# Side-chain replacements in a minibinder against the ribonuclease P protein

The target was the protein component of ribonuclease P from Cyanobacteriota: MGLPSRHRLKRRWDFQSVYQQGIRRSSLNLIIRALPRTDNSSDSSIDTKIGISISRKVSKKAVVRNRIKRQIRSAFRDLLPKVSSGWLIVVIVKPSAQECNYEHFLRELEQLFIKAEIIHGH

The starting design was a minibinder of 63 residues: NESEAIAIAFALYDKLAKENPEEALEAALALLDELVERGELSEETREELEVEFEDLLEEEMEQ

Backbone model:
Amino acid sequence: MGLPSRHRLKRRWDFQSVYQQGIRRSSLNLIIRALPRTDNSSDSSIDTKIGISISRKVSKKAVVRNRIKRQIRSAFRDLLPKVSSGWLIVVIVKPSAQECNYEHFLRELEQLFIKAEIIHGH
Amino acid sequence: NESEAIAIAFALYDKLAKENPEEALEAALALLDELVERGELSEETREELEVEFEDLLEEEMEQ
């Protein structure tokens, strides 16, 4: 069971908007750009959505890049109970992430979300 | 400004990718380099957009 479609960032325009206007936070292996929905429309603000950007510089093997995407989506799914609604998030994977496992991604993603106030900390 | 630079880069990629995604990537990266030289785009954003465009190229080549 993967991450539900309502939590996946899919539209090119949403990606562009996040890069244009999103806040940026960085960790050892990941960068996020995150954009809160600020319009008064109610139709798009309910579910926080995540997209993952990963290049061949991380690994030339597609199987490795897809594993990393799956691990990050799983980490996000496990964080969902703590995650505020209404965010568009792009996770950008650094080359150092090739050596990370699920636990590394979970820890770093939570740390980044706290820094961005997507998750409220202690 | 940086927001306009980003929009122009996406528009260029999208326009060219219909015919040749690899050429679209090369053109987009050249534009990003020019925008950095002109002070209109940060190196950090340039690097992140390179990752995004490479990921887009991979998706299109899977088709």

The site combined basic side chains (target R12, R24, R33, R56, K57, R65 and K69) with aromatic and aliphatic surface (F15, Y19, I31 and I92) and neutral polar groups (Q16, Q20, S53 and S55). The binder's first helix lay against target R12, Q16, Y19 and Q20, while its third helix ran from target R24 past S53 to R65. All the structures described here, and every gain, loss or tie, were estimated by computation rather than measured.

Each design was made from the best one so far, called the reference, and compared with it.

## E48->L

The replacement E48->L, in the binder's third helix, came out far behind the starting design in the prediction. The glutamate had formed salt bridges with target R24 and R33 while resting against R24, I31 and I92. Leucine could in principle suit the nonpolar neighbours, but it offered the arginines no countercharge. That was a plausible cause, although the variant could not be placed reliably on the target.

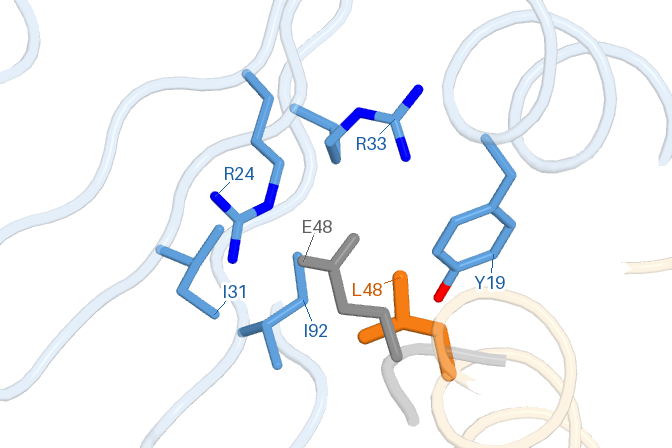
Binder E48->L, with the old side chain in gray, the new one in orange, and target Y19, R24, I31, R33 and I92 in blue. Dashes in these pictures mark polar contacts in a single prediction; only those that persist from model to model count as bonds in the text.

## E44->D

With E44->D, a turn earlier in the same helix, the design came out about level, and the reference was kept. Both side chains touched target R24, but the shorter aspartate no longer formed a salt bridge with it. This ion pair apparently contributed little, perhaps because binder E48 also paired with R24.

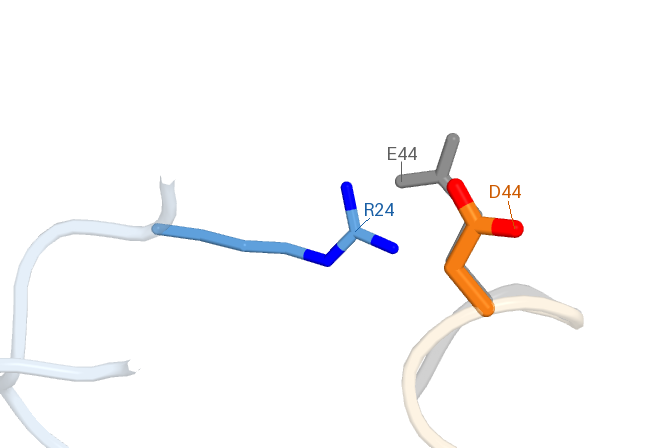
Binder E44->D beside target R24.

## E52->A

The prediction put E52->A, also in the third helix, behind the reference. The glutamate had lain against target F15 and Y19 and hydrogen-bonded to Y19 and S53, whereas alanine only touched Y19. Elsewhere, binder Y13 met target R12, and binder E47 took over from E50 as the partner of target K57. These adjustments seemingly did not make up for the lost packing and hydrogen bonds.

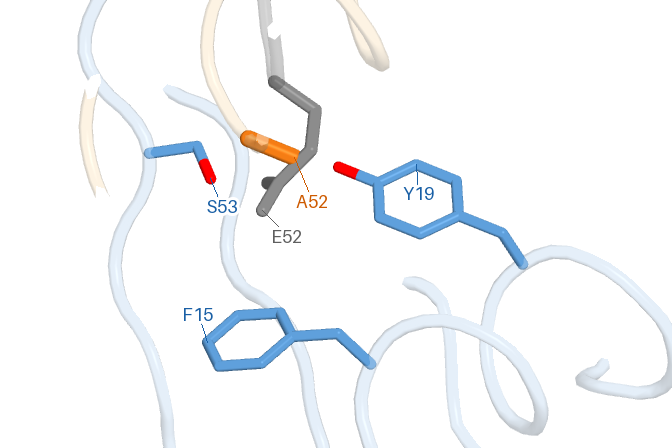
Binder E52->A with target F15, Y19 and S53.

## A7->N and E58->W

A design combining A7->N in the first helix with E58->W in the third came out behind. Where alanine had only grazed target Q16 and Q20, asparagine made a hydrogen bond to Q16. Tryptophan lay against target A62 and R65 in place of the glutamate's salt bridge to R65, and binder E59 gained a bridge to target K69. The contacts did not clearly explain the setback, and neither replacement could be singled out.

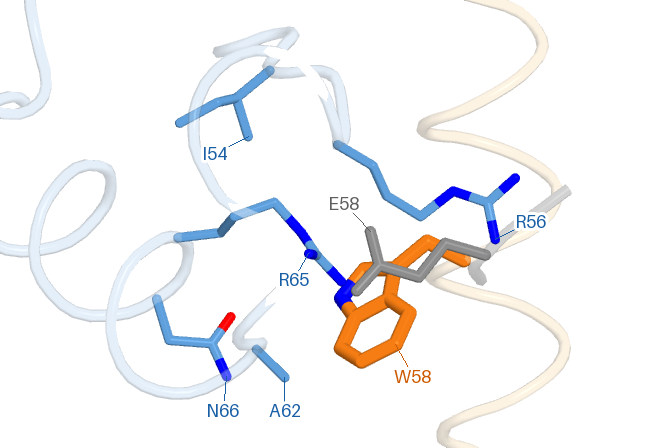
Binder E58->W with target I54, R56, A62, R65 and N66.

## E48->K and E50->R

Together, E48->K and E50->R fell far behind in the prediction. These third-helix glutamates had paired with target R24 and R33, and with target K57, respectively. No dependable binding geometry emerged for the variant. Repulsion between like charges was a likely cause, though the share of each replacement was unknown.

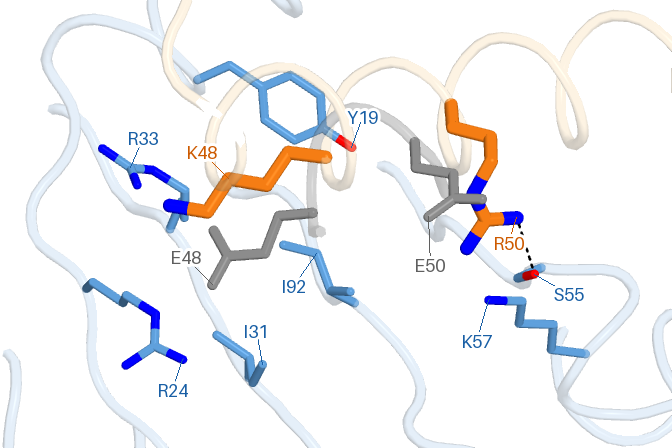
Binder E48->K and E50->R among target residues including R24, R33 and K57.

## L49->Y

The third-helix replacement L49->Y came out far behind the reference. Leucine had rested against target Y19, and with tyrosine the arrangement of the complex became uncertain. A larger, rigid ring ending in a hydroxyl may have fitted poorly into the space that leucine had filled.

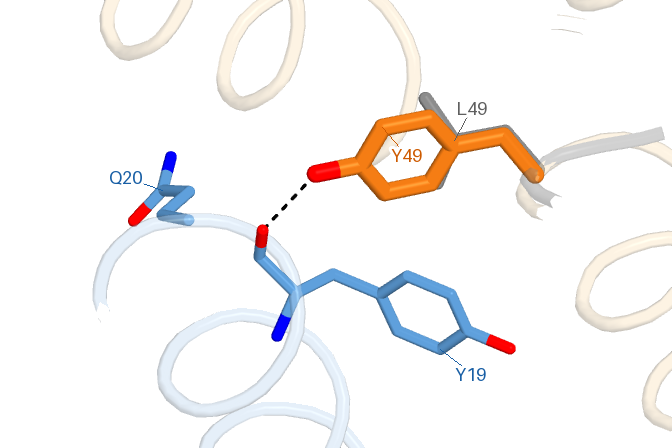
Binder L49->Y near target Y19 and Q20.

## F10->Y and E58->K

Pairing F10->Y with E58->K left the design far behind. In the first helix, F10 had packed against target R12 and Q16, while E58 had paired with target R65. The modelled complex was too doubtful for new contacts to be read. The added hydroxyl, the positive charge near R65, or both could have been responsible.

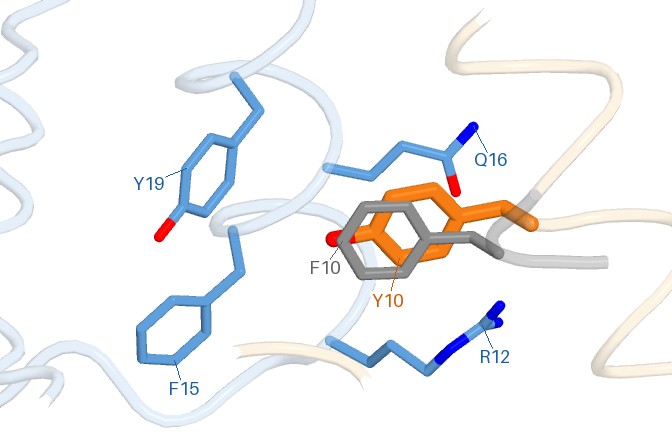
Binder F10->Y with target R12, F15, Q16 and Y19.

## I6->M

In the first helix, I6->M came out far behind in the prediction. Isoleucine had sat against target Y19 and Q20, and the methionine variant found no convincing placement. Since both residues are nonpolar, the result suggested that shape mattered here, with a compact, branched side chain fitting better than a long, flexible one.

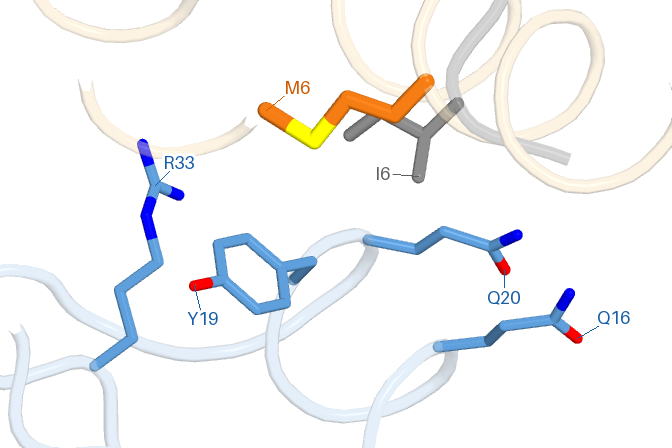
Binder I6->M with target Q16, Y19, Q20 and R33.

## D14->Q

The design carrying D14->Q, further along the first helix, came out behind. Aspartate had formed a salt bridge with target R12, which a neutral amide could not reproduce. The lost attraction probably accounted for the decline, although the variant's position on the target remained unresolved.

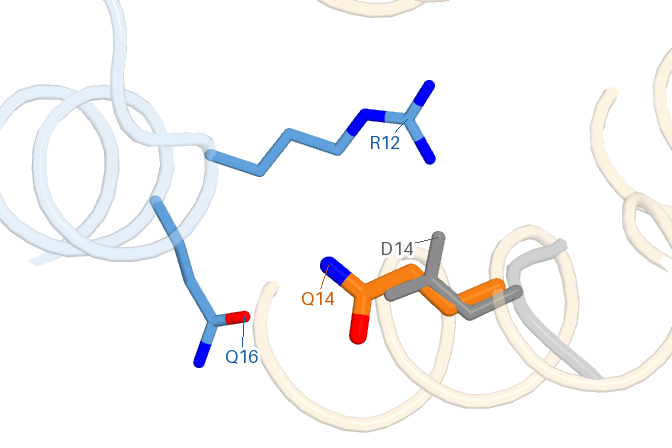
Binder D14->Q near target R12 and Q16.

## F10->N and E54->K

The prediction placed F10->N with E54->K far behind the reference. The first replacement removed the ring that had lain against target R12 and Q16. The second exchanged a third-helix hydrogen-bond partner of target S55 for a positive charge near target R56 and K57. Either could have been costly, and there was no trustworthy structure to suggest which.

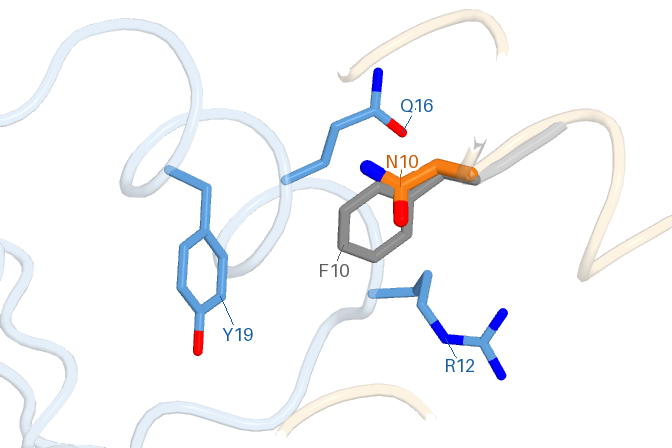
Binder F10->N, superimposed on the reference's pose, with target R12, Q16 and Y19.

## E54->D

The replacement E54->D came out far ahead in the prediction and displaced the starting design as the reference. Glutamate had hydrogen-bonded to target S55. Aspartate nestled against S55 and engaged target R56 through both a hydrogen bond to its backbone and a salt bridge to its side chain. Binder D55 also came into contact with target S53.

Removing a methylene apparently put the carboxylate where this stretch of the target could hold it better. The same shortening had made no appreciable difference at binder position 44, so its value seemed to depend on local geometry.

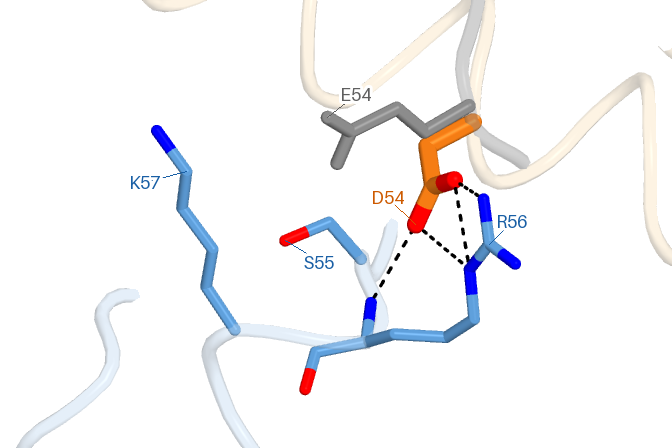
Binder E54->D with target S55, R56 and K57.

## E52->L

Made on the reference that now carried D54, E52->L came out far behind. Leucine still touched target F15 and Y19 but could not hydrogen-bond to Y19 or S53. Binder F10, E48 and E50 also lost their contacts with target Y19, I31 and K57, respectively. Taken with the alanine variant, this suggested that position 52 needed its polar tip and that nonpolar bulk was no substitute.

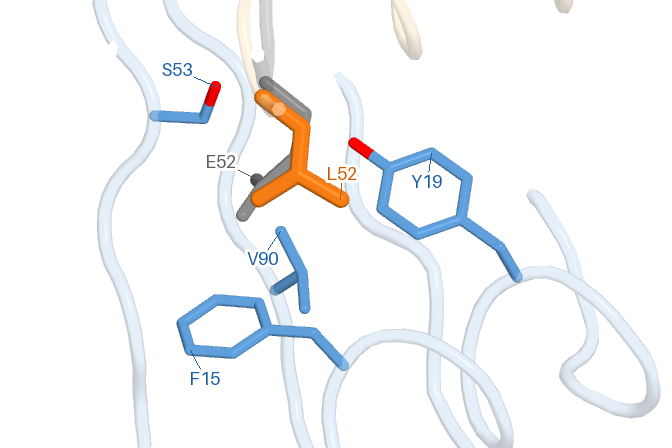
Binder E52->L with target F15, Y19, S53 and V90.

## T45->M

With T45->M in the third helix, the design came out ahead, and M45 was carried forward alongside D54. Threonine had hydrogen-bonded to target R33, whereas methionine lay against both R33 and Y19. Binder E58 also gained contact with target R56. The longer side chain's reach to the aromatic ring plausibly outweighed the lost hydrogen bond.

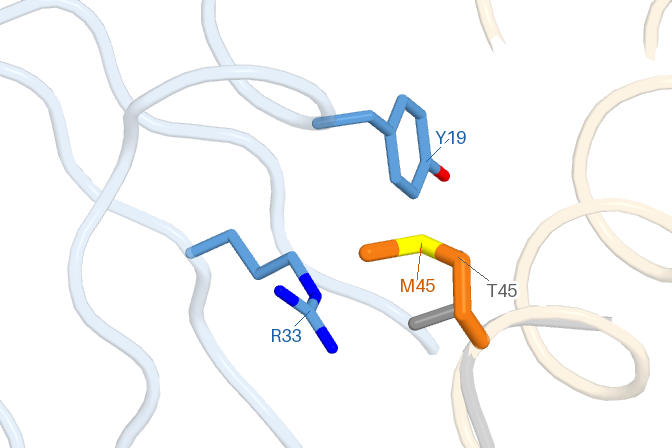
Binder T45->M with target Y19 and R33.

## E48->D and E58->A

The combination of E48->D and E58->A came out ahead and became the reference. Aspartate preserved the salt bridges to target R24 and R33 and the contact with I92, but no longer reached I31. Alanine still touched target R56, while giving up the glutamate's salt bridges to R56 and R65 and its packing against R65. Binder E62 now paired with target R65, and binder E60 lost its bridge to target R12.

Neither replacement was tried alone, so the gain belonged to the pair. It was consistent with charge mattering more than length at position 48, and with E62 standing in for E58.

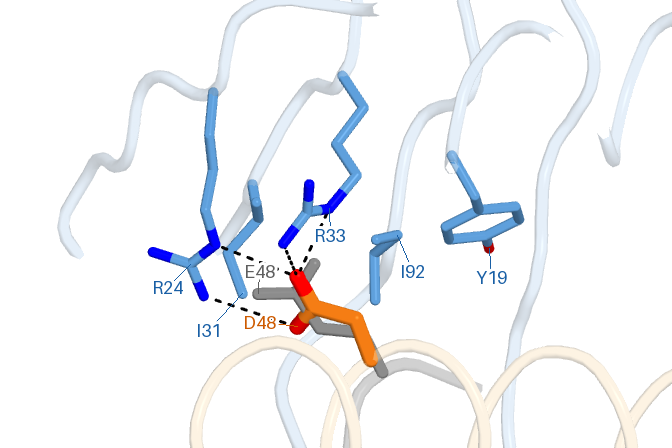
Binder E48->D with target Y19, R24, I31, R33 and I92.

## D55->E

The third-helix replacement D55->E came out roughly even with the reference and was not adopted. Glutamate maintained the contact with target S53 and the salt bridge to K69, and added a hydrogen bond to the backbone of target I54. However, binder A58 parted from target R56, and binder E59 from target K69. The gain and losses may have cancelled.

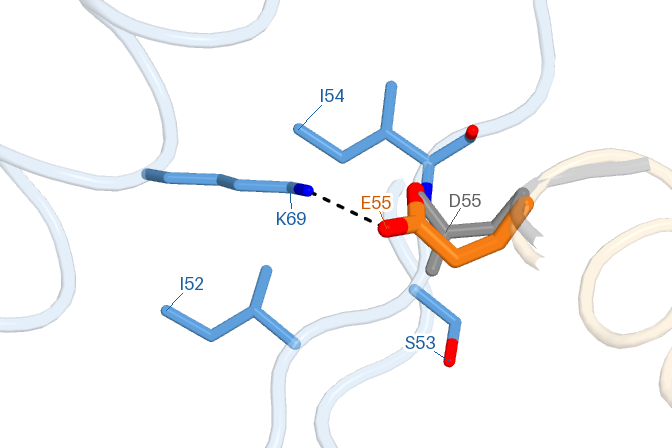
Binder D55->E with target I52, S53, I54 and K69.

## D54->Y

The design with D54->Y fell behind in the prediction. Tyrosine spread across target S55, R56 and K57, but lacked the aspartate's hydrogen bonds to S55 and the R56 backbone, as well as its salt bridge to R56. Broader contact appeared to be worth less here than a well-placed carboxylate.

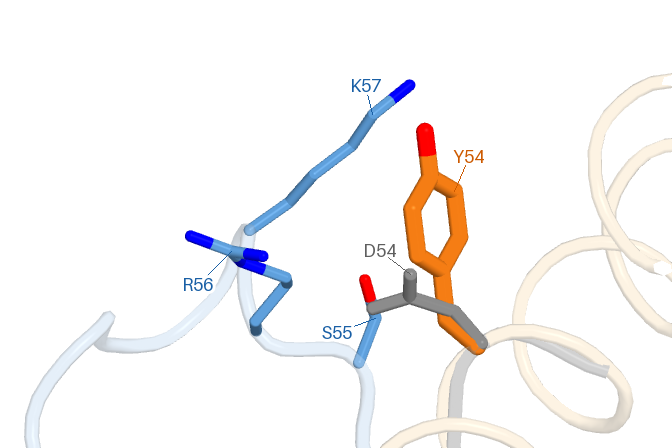
Binder D54->Y with target S55, R56 and K57.

## The resulting design

The best design carried T45->M, E48->D, E54->D and E58->A. It came out far ahead of the start in the prediction, and its interface was modelled with confidence.

Its sequence was: NESEAIAIAFALYDKLAKENPEEALEAALALLDELVERGELSEEMREDLEVEFDDLLAEEMEQ

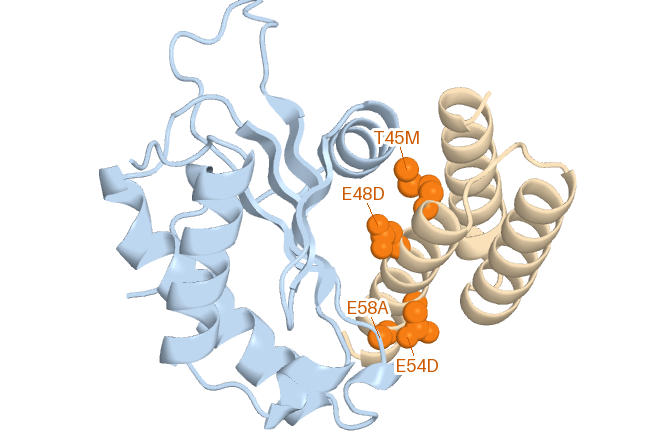
The whole final complex, with the target in pale blue, the binder in pale orange, and the side chains that differ from the start as orange spheres.

## What the target asked of a binder

The predictions favored an acidic third helix with its carboxylates matched to particular target groups. The clearest case was aspartate at binder position 54, facing target S55 and R56. They also favored an acid at 48 for target R24 and R33, glutamate at 52 for target Y19 and S53, and, in the first helix, aspartate at 14 for target R12. Either acid served at binder positions 44 and 55, and alanine was accommodated at 58 in the company of D48.

Around target Y19, the preferred binder surface was nonpolar, with isoleucine at 6, phenylalanine at 10, methionine at 45 and leucine at 49, although F10 was only ever replaced alongside another residue. The predictions argued against methionine at 6, tyrosine at 49 or 54, and uncharged replacements at 14, 48 or 52. Every design that turned a binder acid into lysine or arginine also came out far behind. Those designs all held paired replacements, but the pattern suggested keeping positive charge away from this basic site.